Scientist: A tryptophan stands out on the strands of this site, amid histidines, tyrosines and a second tryptophan. The target is a cupin domain protein of the (S)-ureidoglycine aminohydrolase type, from Gammaproteobacteria: MLPAKISKEEAMGVIFQRDDVTAKTHPDGHKTESVATMSSSDGKFHSGMYRSGKTRIDISKPYGVNEFMYFVSGSVTLTSSDGSAMTINTGEAVTMPKEWTGVWETDGYEKIWVIYSDE

The starting design is a minibinder of 86 residues: NKKESEERVNKIINYLKENKGQYALILGQVIVAKKLSKFSEDEQILILKKIKKLGDKRVLDIAADTLSNGVKGVSKKVKKLVKKYQ

A model of the two together, with the target as the first chain:
Amino acid sequence: MLPAKISKEEAMGVIFQRDDVTAKTHPDGHKTESVATMSSSDGKFHSGMYRSGKTRIDISKPYGVNEFMYFVSGSVTLTSSDGSAMTINTGEAVTMPKEWTGVWETDGYEKIWVIYSDE
Amino acid sequence: NKKESEERVNKIINYLKENKGQYALILGQVIVAKKLSKFSEDEQILILKKIKKLGDKRVLDIAADTLSNGVKGVSKKVKKLVKKYQ
Repeated sequence: MLPAKISKEEAMGVIFQRDDVTAKTHPDGHKTESVATMSSSDGKFHSGMYRSGKTRIDISKPYGVNEFMYFVSGSVTLTSSDGSAMTINTGEAVTMPKEWTGVWETDGYEKIWVIYSDE
Repeated sequence: NKKESEERVNKIINYLKENKGQYALILGQVIVAKKLSKFSEDEQILILKKIKKLGDKRVLDIAADTLSNGVKGVSKKVKKLVKKYQ
């Protein structure tokens, strides 16, 4: 297993032109594209880039993984179950705990992400 | 053994039913791919058959998409069944 680089151009969106990008259309009609840069041999560590259109997702059960996210375009608003809210904008990062519940709302974004799950 | 396989199959199906909303996020896709990759060809077939019988289209779409796009080394037989059920 070798280091996997995300070049400057890829981070700005060019990575989504790769042949290994997975495109999906979800029940509310929004579209996503994902590309993985790493999945560790023990299966606990994953990284990649993700692009999403406009959506609102209720996360009523725990998030389930710890995730680091850095937003390279767009934004997301996270409204936690206690009612507190924050918006993560382009150039900002957020760490998401596996216990989190709340609402994920966006008009669209692209992010670099890292997921850890000890299973 | 068959009893243990069916129990694991029922558990993953229940997981998908309870967590289908998260599949629109990358964490949900990563989790489901990881879970389904641990099942044999025969178990993946049983998963698809049981989900088809449930009649929950979203759970079927999640399982089908994961086996087509998220899990490496999925057999031709499983991919054919995915195509048949979609």

Colleague: Every structure and outcome here is computed, so what we say about binding is a prediction, with no measurement behind it. Each design is compared with the best so far, the reference, which at first is the starting sequence.

Scientist: Take Y23K. The binder's Tyr23, in helix 1, packs against the target's Lys24. What does a lysine do there?

Colleague: It brings a large predicted loss, and the binder no longer has a reliable placement. A tyrosine ring can lie along a lysine's hydrocarbon stem, whereas the substitution may set like charges side by side.

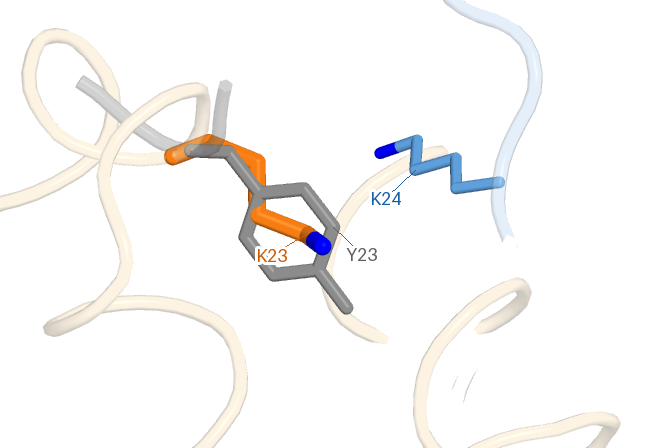
Y23K beside the target's Lys24, with the old side chain gray, the new one orange and target residues blue. These views use one predicted model apiece and draw its polar contacts as dashes; the text follows the consensus of the predictions, so the two can differ.

Scientist: What about K34D? The binder's Lys34, in helix 2, hydrogen bonds to the backbone of the target's Gly43, and lies against its Glu119 in a salt bridge.

Colleague: That design is expected to be a much weaker binder, with an uncertain pose. Aspartate is short, cannot donate that hydrogen bond, and would probably repel the glutamate.

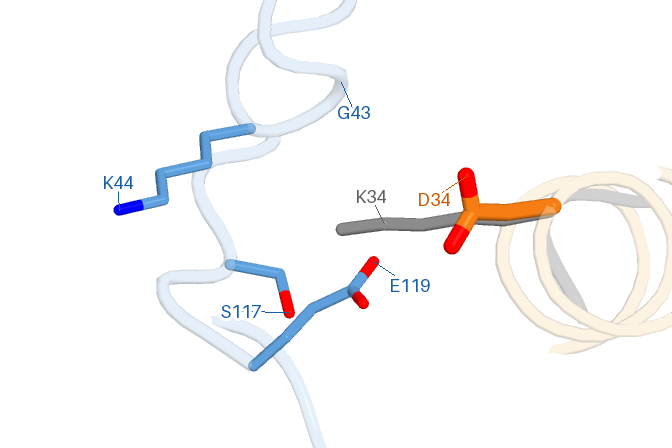
K34D laid onto the reference pose, near the target's Gly43, Lys44, Ser117 and Glu119.

Scientist: The binder's Leu25 sits in the loop between helices 1 and 2, against the target's Ile57, Ile59 and Trp104. How does L25V fare?

Colleague: It is expected to hurt badly, and no dependable pose emerges. Valine is still hydrophobic, but it is shorter and branches next to the backbone, so it may not fit this nonpolar patch as leucine does.

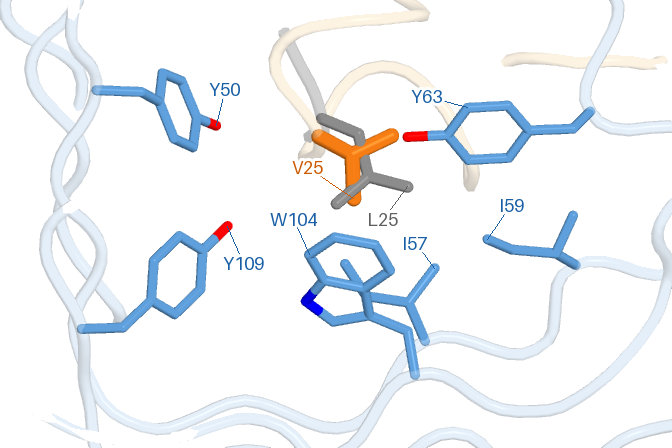
L25V with the target's Ile57, Ile59, Tyr63 and Trp104.

Scientist: Suppose K34R, K38I and N69H come together. On the binder, Lys34 contacts the target's Gly43 and Glu119, Lys38 in the same helix also pairs with Glu119, and Asn69 in helix 4 touches the target's Thr22.

Colleague: The predicted loss is large, and the binder's position is unresolved. Isoleucine gives up a salt bridge, and arginine keeps the charge in a different shape, but no single substitution can be blamed.

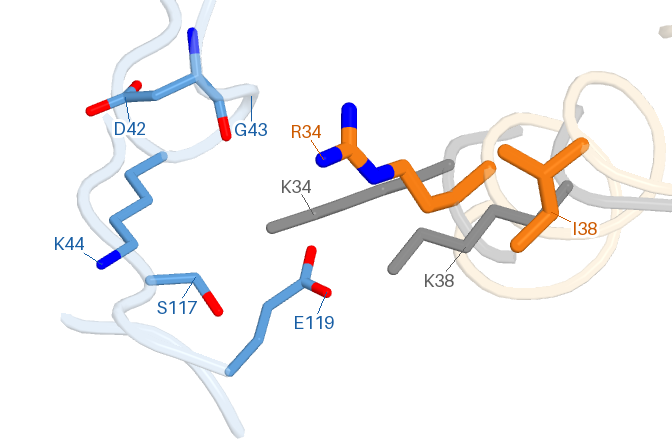
K34R and K38I laid onto the reference pose, near the target's Gly43, Ser117 and Glu119.

Scientist: And A24Q? The binder's Ala24, at the end of helix 1, touches the target's His26, and its backbone hydrogen bonds to the target's Tyr50.

Colleague: This design is expected to be a stronger binder, and it becomes the reference. Gln24 keeps those contacts and also reaches the target's His30 and Ile57, so the longer polar side chain seems to use space that alanine leaves empty. Elsewhere, the binder's Asn19 now packs against the target's Lys61, and its Gln22 against Ile59. In exchange, the binder's Leu25, Val30 and Asp65 lose their packing with the target's Ile59, Trp113 and Lys24, respectively.

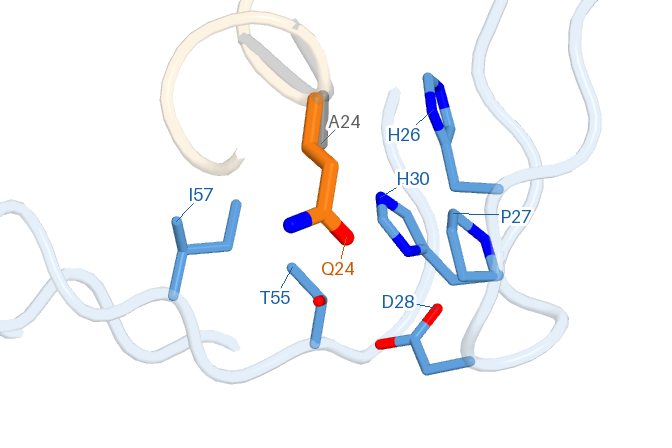
A24Q among the target's His26, His30, Thr55 and Ile57.

Scientist: So the binder's Asn19, in helix 1, now rests on the target's Lys61. What happens with N19R?

Colleague: A loss is predicted. Arg19 still lies against Lys61, while the binder's Gln29 loses its hydrogen bond to the target's Tyr50. The neighboring positive charges might contribute, but the contacts don't show why that distant bond goes.

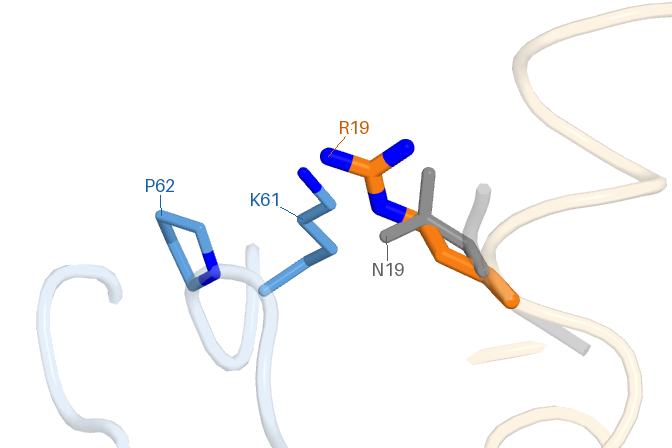
N19R near the target's Lys61 and Pro62.

Scientist: Consider N19F, G21L and R58L together. In binder helix 1, Asn19 meets the target's Lys61 and Gly21 just grazes its Ile57. In helix 4, Arg58 rests on the target's Pro27.

Colleague: The combination is expected to hurt severely and leaves no trustworthy pose. Leucine could crowd the space around the glycine, or the extra hydrophobic groups could be poorly buried. Their effects can't be separated.

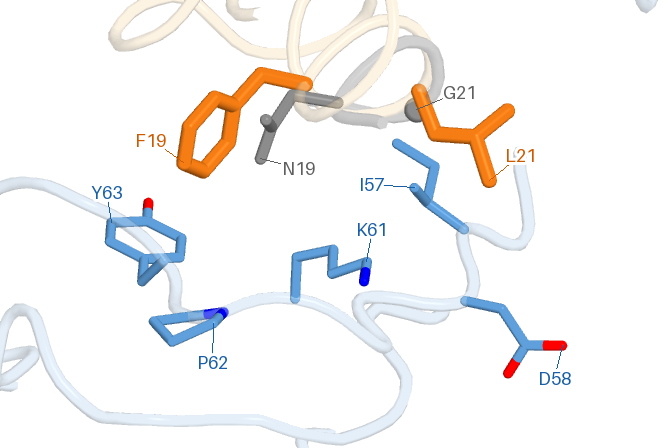
N19F and G21L near the target's Ile57, Lys61, Pro62 and Tyr63.

Scientist: Back in the binder's loop, Leu25 now contacts the target's Ile57 and Trp104. What does L25F give?

Colleague: The design is expected to be a weaker binder. Phe25 keeps those partners and adds the target's Ile59 and Tyr63, and the binder's Glu18 gains a backbone hydrogen bond with the target's Lys61. However, the binder's Asn19, Gln22 and Ile31 lose their packing with the target's Lys61, Ile59 and Gly64, respectively. The ring may fit only by displacing its neighbors, so touching more of the target need not help.

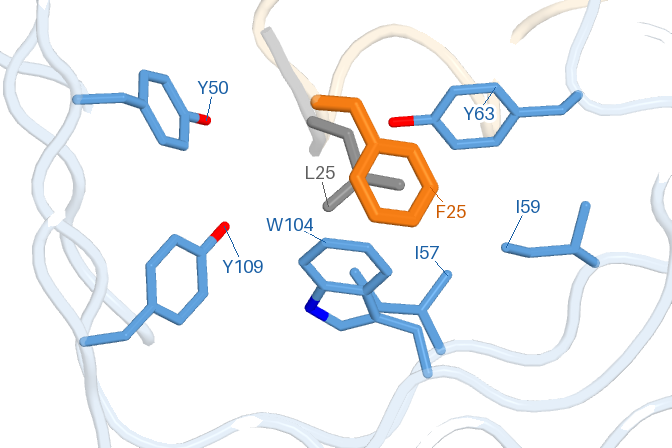
L25F with the target's Ile57, Ile59, Tyr63 and Trp104.

Scientist: And L25W, replacing that same leucine against the target's Ile57 and Trp104?

Colleague: Here the predicted loss is large, and the binder finds no convincing placement. The indole ring is probably too bulky for the space.

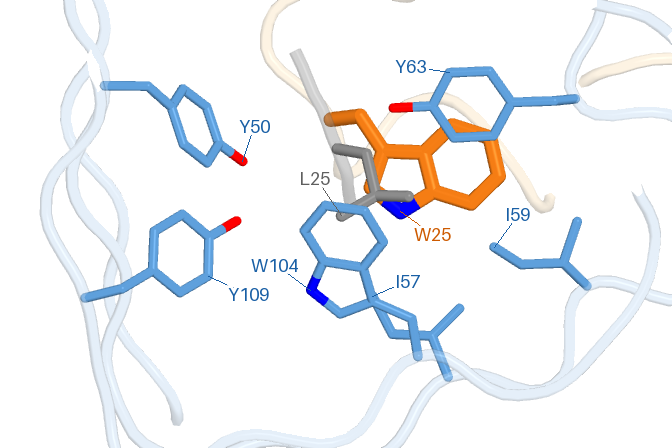
L25W with the target's Tyr50, Ile57, Ile59 and Trp104.

Scientist: The binder's Gln29, in helix 2, lies against the target's Lys24 and hydrogen bonds to its Tyr50. How about Q29W?

Colleague: Expect a much weaker binder, with its pose in doubt. A rigid indole is unlikely to reproduce the hydrogen bond of a slim, flexible amide, and it may crowd the target's strands.

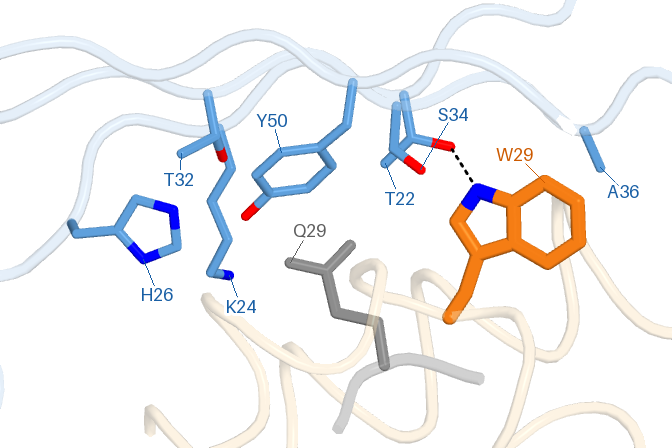
Q29W near the target's Lys24, His26, Thr32 and Tyr50.

Scientist: In the same helix, the binder's Ile26 packs against the target's Tyr50 and Trp113. What comes of I26R?

Colleague: A steep predicted loss, without a reliable pose. These aromatic rings appear to suit a compact hydrophobic partner. Arginine would bring extra length and a charge that is costly to bury.

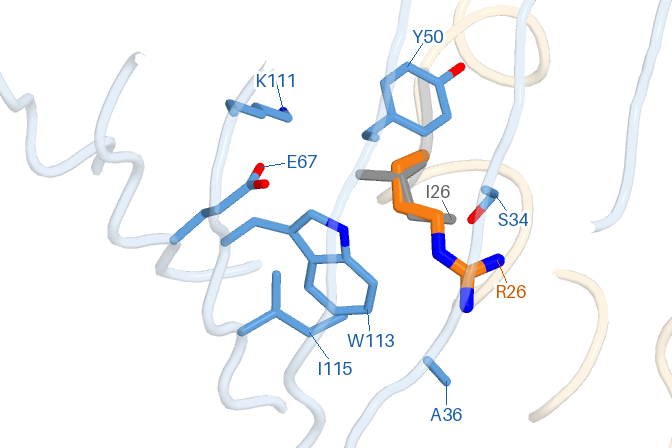
I26R near the target's Tyr50, Glu67, Lys111 and Trp113.

Scientist: What about L25I? It swaps the binder's leucine, which meets the target's Ile57 and Trp104, for its isomer.

Colleague: That is expected to hurt greatly, and the placement is again uncertain. The volume is the same, so shape probably matters. Isoleucine and valine branch beside the backbone, while phenylalanine and tryptophan add bulk. Leucine may be the one among them that suits both the loop and the patch.

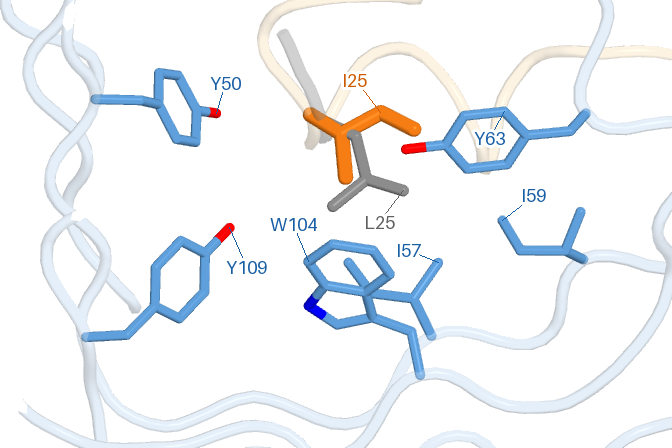
L25I laid onto the reference pose, with the target's Ile57, Ile59 and Trp104.

Scientist: The binder's Leu27, in helix 2, contacts the target's Tyr63 and Val65, both in a loop. How does L27A do?

Colleague: It gives a predicted gain, and this design becomes the reference, carrying A24Q with it. Ala27 still touches Tyr63 but no longer reaches Val65. A smaller side chain may let the helix settle more comfortably against the loop, though the contacts alone don't explain the gain.

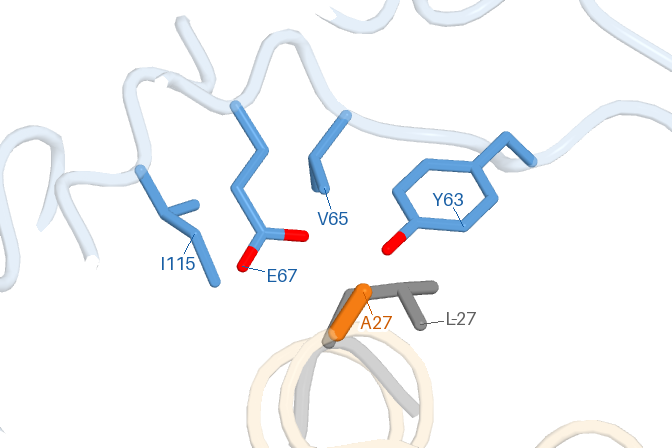
L27A near the target's Tyr63, Val65, Glu67 and Ile115.

Scientist: In this reference, the binder's Lys38 in helix 2 only brushes the target's Glu119. What does K38R change?

Colleague: Predicted binding is essentially unchanged, so the reference keeps its lysine. Arg38 does form a salt bridge with Glu119. At the edge of the interface, water may compete well enough that the pair adds little.

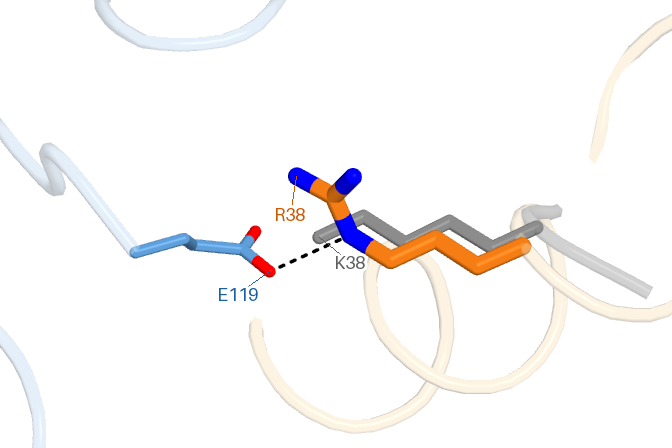
K38R beside the target's Glu119.

Scientist: And N19Y, where the binder's asparagine packs against the target's Lys61?

Colleague: This one is expected to be a weaker binder. Tyr19 makes only glancing contact with the target's Lys61 and Tyr63, although the binder's Glu18 gains packing with Lys61, and its Lys34 with the target's Glu119. The ring seems to find no snug seat.

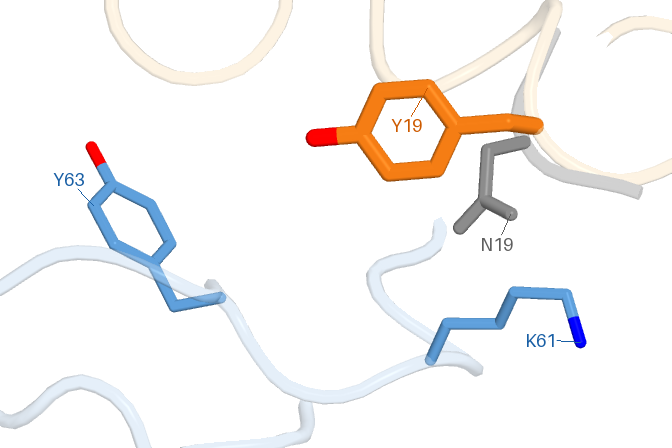
N19Y near the target's Lys61 and Tyr63.

Scientist: Take N10D, I12V and N19R together, all in binder helix 1. Asn10 and Ile12 have no lasting contact with the target, and Asn19 rests on its Lys61.

Colleague: Together they are expected to help, and this design becomes the reference. Asp10 and Val12 still make no steady contact, while Arg19 lies against Lys61. The binder's Glu18 now packs on that lysine too, and its Tyr23 loses its packing with the target's Lys24. N19R alone was a predicted loss before L27A was present, so its effect may depend on context, or the other substitutions may outweigh it by adjusting the helix. None can take the credit alone.

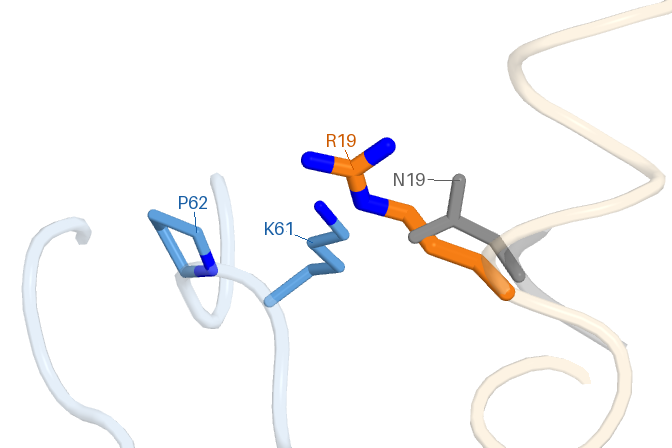
N19R, in the design that also carries N10D and I12V, near the target's Lys61 and Pro62.

Scientist: Which design is best overall?

Colleague: That last one, with N10D, I12V, N19R, A24Q and L27A. It has a confidently modelled interface and is expected to be a much stronger binder than the start. Its sequence is: NKKESEERVDKVINYLKERKGQYQLIAGQVIVAKKLSKFSEDEQILILKKIKKLGDKRVLDIAADTLSNGVKGVSKKVKKLVKKYQ

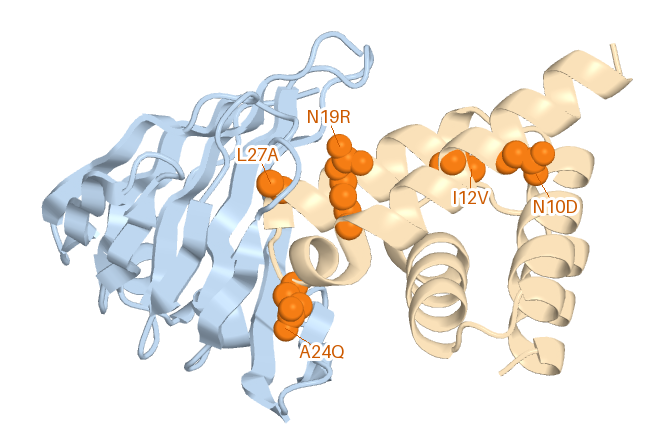
The final complex, with the target pale blue, the binder pale orange and the side chains that differ from the start as orange spheres.

Scientist: So what does this target want from a binder?

Colleague: The predictions favor a closely fitted hydrophobic center, with the binder's Leu25 against the target's Ile57 and Trp104, and its Ile26 against Tyr50 and Trp113. The binder's Val30 and Ile31 extend that surface, though neither is varied here. Position 24 favors glutamine over alanine, reaching the target's His26, His30 and Ile57, while position 27 favors a small alanine over leucine beside the target's Tyr63.

Among the polar contacts, they favor keeping the binder's Gln29 to hydrogen bond with the target's Tyr50, and its Lys34 for the backbone around the target's Gly43 and Glu119. Binder position 38 accepts lysine or arginine, and arginine at 19 is favored only alongside other substitutions. On the binder, the predictions argue against lysine in place of Tyr23, an acid at 34, arginine at 26, tryptophan at 29, tyrosine at 19, and either beta branching or aromatic bulk at 25.